# Sizing up nanobody mutations against a Lachnospiraceae thioredoxin

Target thioredoxin: MKKRITDADYQEEVLNCPLPVLVEFFASWCPKCAMMEHTLDEIAAGHEDRLHVVQIEIEESPSLASAFDIQTVPTFVLFQNGTPIAAAAGMLSKGTLLEMLSIL

Starting nanobody: QVQLQESGGGLVQAGGSLRLSCAASGNILNSFRIGWYRQAPGKEREFVAGILRRDYAVYADSVKGRFTISRDNAKNTVYLQMNSLKPEDTAVYYCAVLRVEGPSGIRIKTYWGQGTQVTVSS

In silico complex, binder last:
Amino acid sequence: MKKRITDADYQEEVLNCPLPVLVEFFASWCPKCAMMEHTLDEIAAGHEDRLHVVQIEIEESPSLASAFDIQTVPTFVLFQNGTPIAAAAGMLSKGTLLEMLSIL
Amino acid sequence: QVQLQESGGGLVQAGGSLRLSCAASGNILNSFRIGWYRQAPGKEREFVAGILRRDYAVYADSVKGRFTISRDNAKNTVYLQMNSLKPEDTAVYYCAVLRVEGPSGIRIKTYWGQGTQVTVSS
Repeated sequence: MKKRITDADYQEEVLNCPLPVLVEFFASWCPKCAMMEHTLDEIAAGHEDRLHVVQIEIEESPSLASAFDIQTVPTFVLFQNGTPIAAAAGMLSKGTLLEMLSIL
Repeated sequence: QVQLQESGGGLVQAGGSLRLSCAASGNILNSFRIGWYRQAPGKEREFVAGILRRDYAVYADSVKGRFTISRDNAKNTVYLQMNSLKPEDTAVYYCAVLRVEGPSGIRIKTYWGQGTQVTVSS
């Protein structure tokens, strides 16, 4: 199940998560981000128990968004054991997201 | 391109303090994250503390409240102040710089220092 979080949850939901974490930085006003919702639902459903999917709205979490230098939404960061291992900016196809996940 | 040199490790009694330094050569301005990892014998390397752009600091739960990461941009150096040390903190501590690299821009490459031993006795 994908989960919307804020910077208050980042430590627990991303850094301390025992599963790999796919993070989407998004904005509520962003049409490309809205178009990603179905793809992310499919990814989360297909990786239940193997992947944690979280979404961070950049205006709700501005310090964290600034710390990651988010200049384009959506932006994706893949974490493993609390460590970012891949990042990509912009709208991604399901195939590209699966390719990113294959490095796990 | 990025070279990292750790210092400040050593032997200390439980409850004591150490300050680790990581001097960097090369361009680290656009680093995704700069931080500290540690590896105890027989365990996987684990994240300890990291500093993102604009000095946003993040910590592993096991060290939160006891360790403080900071940086001095003029010296191109990152510090880890370790207080209230426990025997469980015994490990080789590595400085790491994480950068987005590659033609696709998808992978993050980690540059590692050589490591510095921290030993906390009971």

The site spans target helices bearing Y10, L15 and S63 to F68, loop residues D69 and G82, and a strand from T83 to A88. The binder's CDR2 lies against the helices, while CDR3 pairs with the strand through backbone hydrogen bonds.

Every structure and outcome here is computed, not measured in a laboratory. Numbering is sequential along each chain rather than by an antibody scheme, and residues are the binder's unless assigned to the target. Each candidate is made from, and compared with, the template: the best design so far.

## 1. V100P

Does V100P affect how the nanobody binds?

Prediction: It seems to, and binding improves. In CDR3, V100 only grazes target A87, and proline makes no lasting contact. F32 and R33 also lose packing against target F68 and P84, respectively, so the contacts do not explain the gain. Proline may stiffen the loop in a useful shape. V100P enters the template.

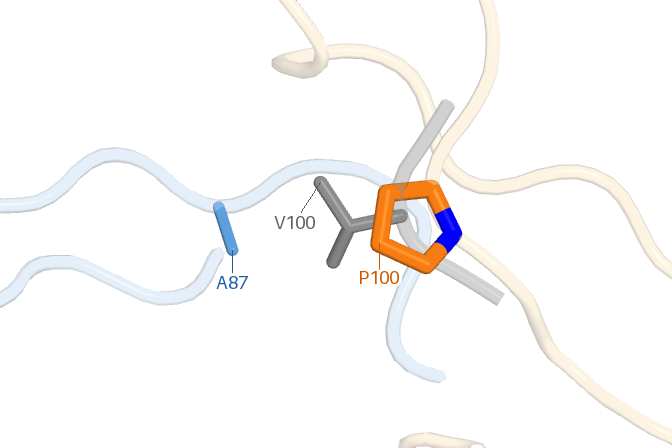
V100P near target A87, with the old side chain gray, the new one orange and the target blue. Only one of the repeated predictions is pictured each time, with dashes for its possible hydrogen bonds; some don't hold up in repeat predictions, and the text doesn't count them.

## 2. R33Q

What does R33Q mean for binding?

Prediction: Reduced binding. R33, in CDR1, hydrogen-bonds to the backbone of target G82, whereas the shorter glutamine merely brushes target P84. Losing that bond may outweigh the return of F32 to target F68. The template stands.

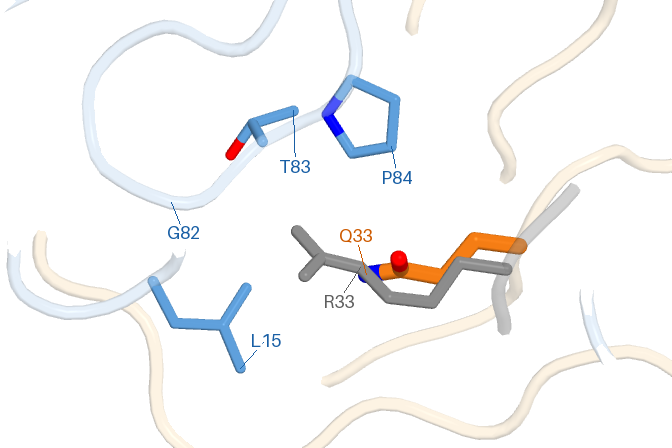
R33Q with target L15, G82, T83 and P84.

## 3. V58G

Does V58G improve affinity?

Prediction: Yes, affinity improves greatly. In CDR2, V58 rests against target Y10 and L15, while glycine hardly reaches target Q11 and L15. Elsewhere, F32, R33 and F47 gain packing with target F68, P84 and G82, respectively, although L98 leaves target T83. Removing the side chain may let the surrounding surface settle closer. V58G is kept.

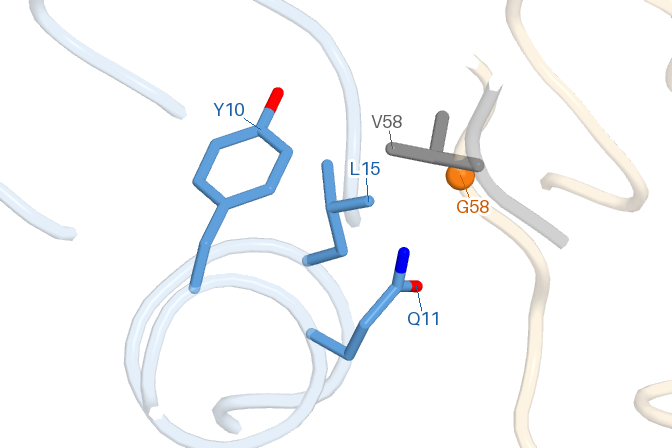
V58G with target Y10, Q11 and L15.

## 4. F32S/Y56V

Does F32S/Y56V leave binding unchanged?

Prediction: No, binding falls sharply. In the template, F32 of CDR1 covers the nonpolar target residues F68, V77, P84 and A87, and Y56 of CDR2 lies against target Y10, S63, L64 and A67. The candidate has no reliable pose. Removing both rings probably costs too much packing, though their shares cannot be separated. Neither mutation is kept.

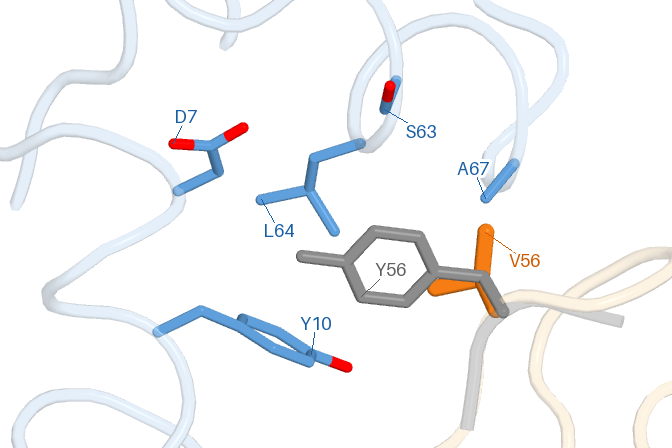
Y56V laid onto the template's pose, near target Y10, S63, L64 and A67.

## 5. R54F/G58R

Briefly, what does R54F/G58R do to binding?

Prediction: Impairs it severely. R54, in CDR2, hydrogen-bonds to target S66, which a phenylalanine side chain cannot do. Arginine at 58 adds bulk and charge where glycine skims target Q11 and L15. Either could hurt, but the candidate cannot be placed with confidence, so both explanations are tentative. The template stands.

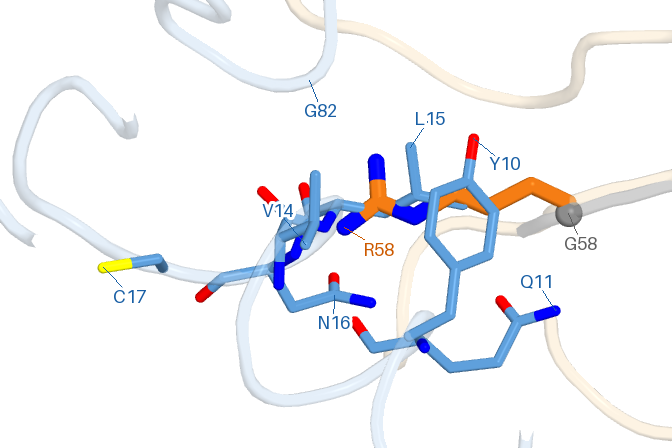
G58R laid onto the template's pose, near target Y10, Q11, L15 and N16.

## 6. F32Q/G58W

Does F32Q/G58W affect binding?

Prediction: It seems to, and binding weakens greatly. Polar glutamine replaces the ring that meets target F68 and P84, while tryptophan brings the largest side chain to position 58. No dependable pose emerges, leaving lost nonpolar contact and crowding as plausible causes. Both mutations are dropped.

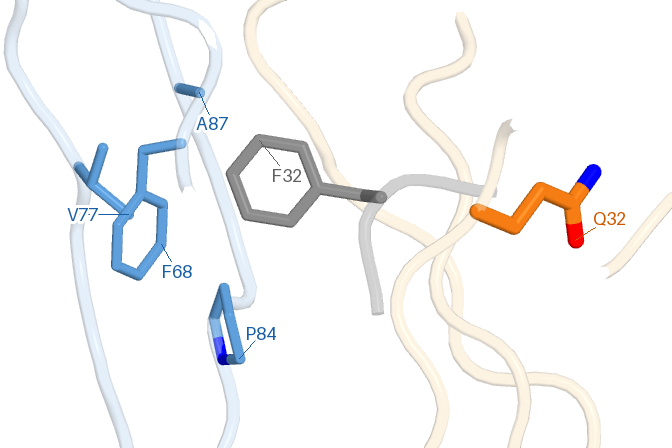
F32Q with target F68, V77, P84 and A87.

## 7. G58V/L98Y

What is the consequence of G58V/L98Y for binding?

Prediction: Greatly reduced binding. G58V undoes the earlier gain, and tyrosine enlarges a CDR3 residue that sits against target P84. The pose becomes uncertain. Candidate 1 differs only in having L98 and does form a defined interface, so tyrosine probably adds a penalty of its own. The template is unchanged.

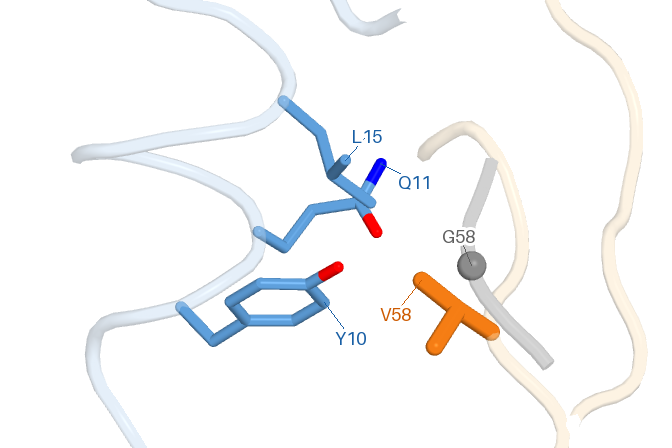
G58V with target Y10, Q11 and L15.

## 8. Y56F/G58D

Does Y56F/G58D raise affinity?

Prediction: No, affinity drops steeply. F56 keeps the tyrosine's packing partners. D58 hydrogen-bonds to target Y10 and presses against target Y10 and L15, but A57 and Y59 lose backbone hydrogen bonds to target Q11 and N16, respectively. A side chain at 58 may displace the neighboring backbone, although the missing hydroxyl at 56 could also matter. Neither mutation is kept.

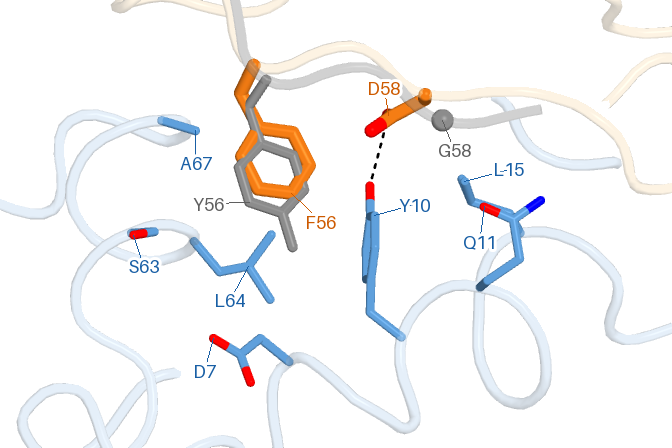
Y56F/G58D with target Y10, Q11, L15, S63, L64 and A67.

## 9. R33Q/R53K

Does R33Q/R53K leave binding as it is?

Prediction: No, binding goes up. In CDR2, K53 retains arginine's backbone bond to target A67 and its packing with target A67 and D69. It adds a salt bridge to target D69, which R53 makes in the starting design but not in the template. Q33 keeps contact with target P84 but loses the bond to target G82, and L98 regains target T83.

Since R33Q alone hurts an earlier template, lysine is the likelier contributor, but it is never tested alone. Both mutations are carried forward.

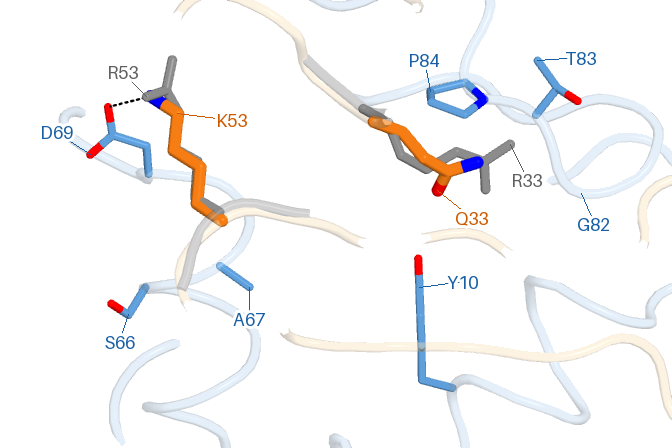
R33Q/R53K with target A67, D69, G82 and P84.

## 10. L52I/R107Y

In short, how does L52I/R107Y bear on binding?

Prediction: It impairs it greatly. In CDR2, L52 touches target A67 and F68, whereas isoleucine touches target Y10 and F68. Alongside it, K53 loses its backbone bond to target A67, and R54 its packing with target S66. In CDR3, Y107 meets target I103 just as arginine does. The losses suggest that isoleucine's branching near the backbone disturbs CDR2, though neither mutation is isolated. The template stands.

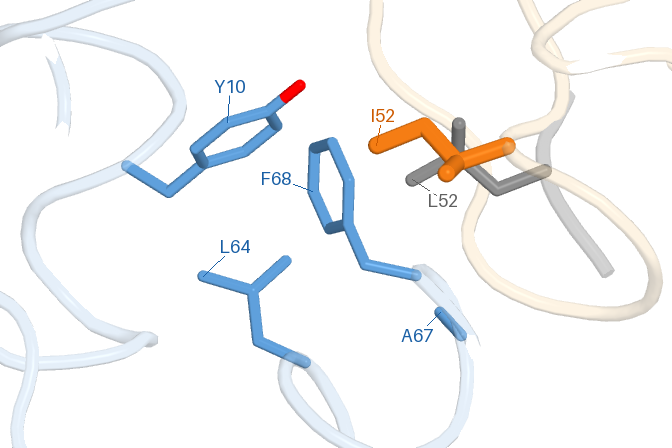
L52I with target Y10, L64, A67 and F68.

## 11. F32I/L98A

Does F32I/L98A change how the nanobody binds?

Prediction: It appears to, and binding improves. In this template F32 contacts target P84 and A87, while isoleucine contacts target F68 and P84. Alanine at 98 keeps target P84 but gives up target T83.

Q33 and R54 gain hydrogen bonds to the backbones of target G82 and S66, respectively, while A57 and D61 lose bonds to target Q11 and N16. Smaller nonpolar side chains may together fit better around the target's P84. Both join the template.

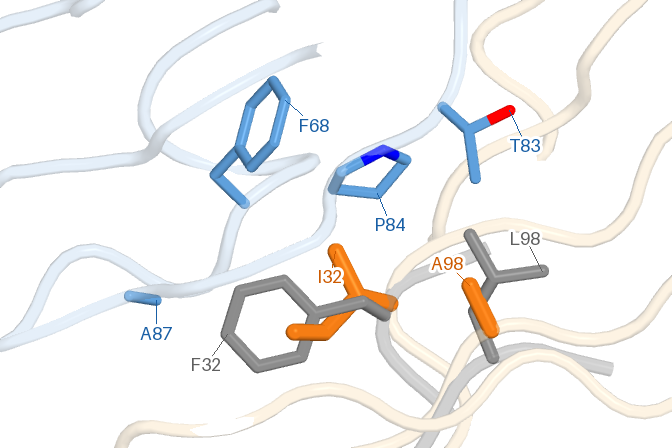
F32I/L98A with target F68, T83, P84 and A87.

## 12. Q33H

What does Q33H mean for binding?

Prediction: Reduced binding. Histidine still leans on target P84 but lacks glutamine's hydrogen bond to the backbone of target G82, perhaps because its ring cannot align a donor as freely. L52 gains packing with target Y10, and D61 loses packing with target N16. Q33 stays.

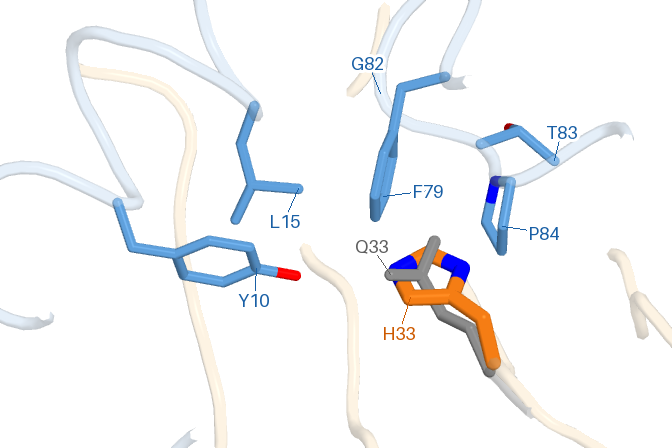
Q33H with target F79, G82, T83 and P84.

## 13. T110S

Does T110S improve affinity?

Prediction: No, affinity is about steady. Both threonine and serine at this CDR3 position only graze target T83, so the methyl group seems to contribute little. The template keeps T110.

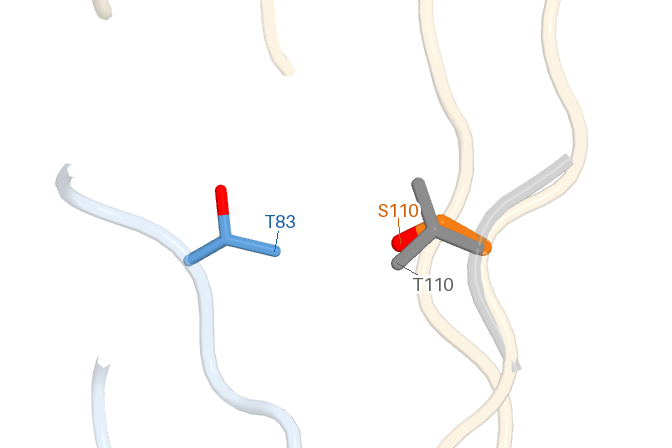
T110S with target T83.

## 14. Y56N

Does Y56N leave binding unchanged?

Prediction: No, binding goes down sharply. Tyrosine spans target Y10, S63, L64 and A67, but asparagine reaches only the last of these. K53, R54 and D61 also lose packing with target A67, S66 and N16, respectively. This single mutation suggests that a broad ring bridges the helices and steadies the surrounding contacts. Y56 stays.

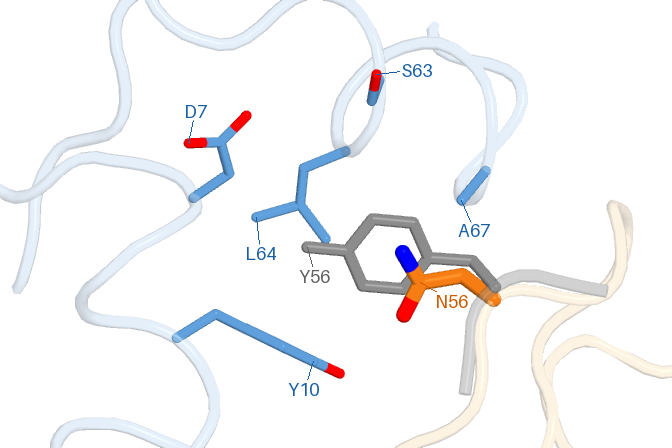
Y56N with target Y10, S63, L64 and A67.

## 15. Y56H/G58D

Briefly, what does Y56H/G58D do to binding?

Prediction: Impairs it severely. H56 gains a hydrogen bond to target S63 but no longer reaches target Y10, while D58 lies against target Y10 and L15. R45 and Y59 lose backbone bonds to target N81 and Q11, respectively, and F47 leaves target G82. Both D58 candidates thus shed backbone bonds, which is consistent with crowding, though the smaller ring may share the blame. The template stands.

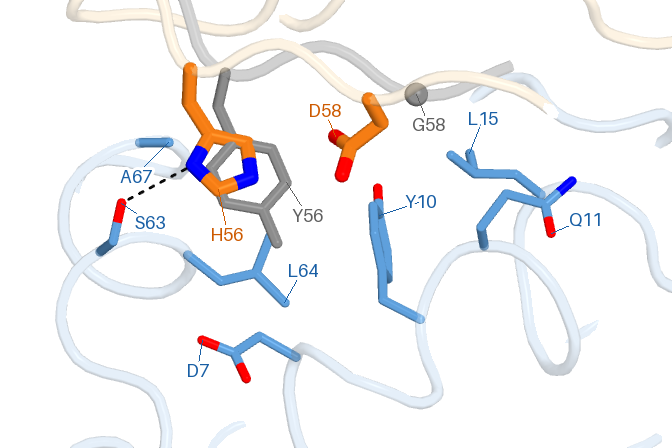
Y56H/G58D with target Y10, Q11, L15, S63, L64 and A67.

## 16. I32M/I106F

Does I32M/I106F affect binding?

Prediction: It doesn't appear to. Methionine meets target F68 and P84 as isoleucine does. In CDR3, F106 preserves the backbone bond to target A87 and adds packing with target E99, M100 and I103. The contacts do not explain why this brings no net gain. Neither mutation is kept.

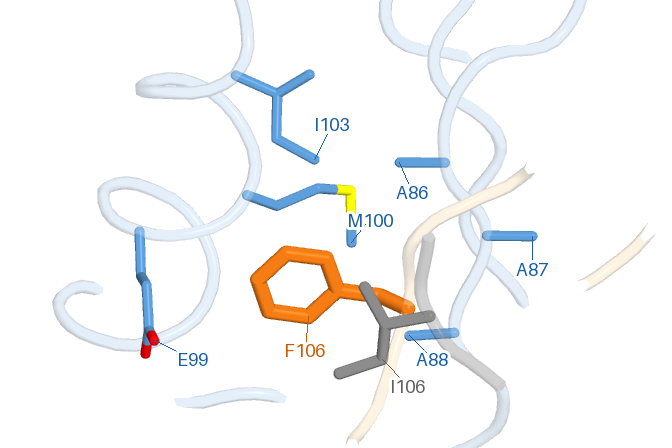
I106F with target A87, E99, M100 and I103.

## The resulting design

Candidate 11 is the best overall. It carries F32I/R33Q/R53K/V58G/L98A/V100P, has a confidently modelled interface, and is predicted to bind far better than the starting nanobody.

Final sequence: QVQLQESGGGLVQAGGSLRLSCAASGNILNSIQIGWYRQAPGKEREFVAGILKRDYAGYADSVKGRFTISRDNAKNTVYLQMNSLKPEDTAVYYCAVARPEGPSGIRIKTYWGQGTQVTVSS

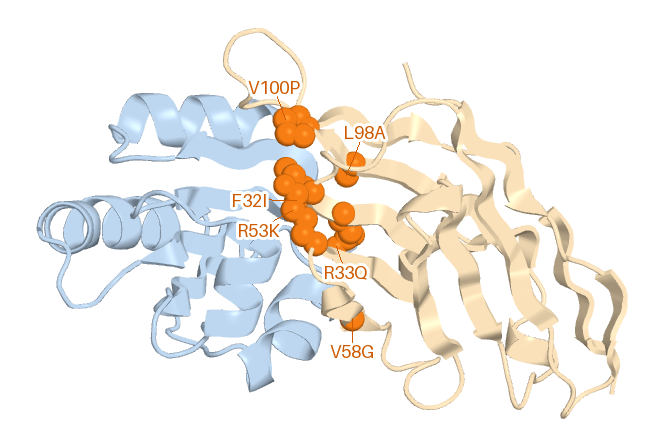
The final complex, with the target pale blue, the binder pale orange and side chains that differ from the start as orange spheres.

## What this target wants

Along the target's helices, the predictions favor a broad aromatic ring at binder position 56 and glycine at 58. The favored CDR2 also has L52 against target A67 and F68, a positive K53 beside target D69, and R54 hydrogen-bonded to target S66.

Around target P84, they favor a nonpolar residue at 32 paired with a small one at 98, and a flexible donor at 33 that can reach target G82. In CDR3 they favor proline at 100, with I106 and I108 making backbone bonds to target A87 and I85. Framework residues Y37, R45, F47 and D61 extend the interface.

The predictions argue against shrinking Y56 or adding bulk at 98. Every candidate that restores a side chain at 58 or makes 32 polar also fares far worse, though each carries a second mutation. Extra contacts alone are not favored, particularly when backbone hydrogen bonds are lost in exchange.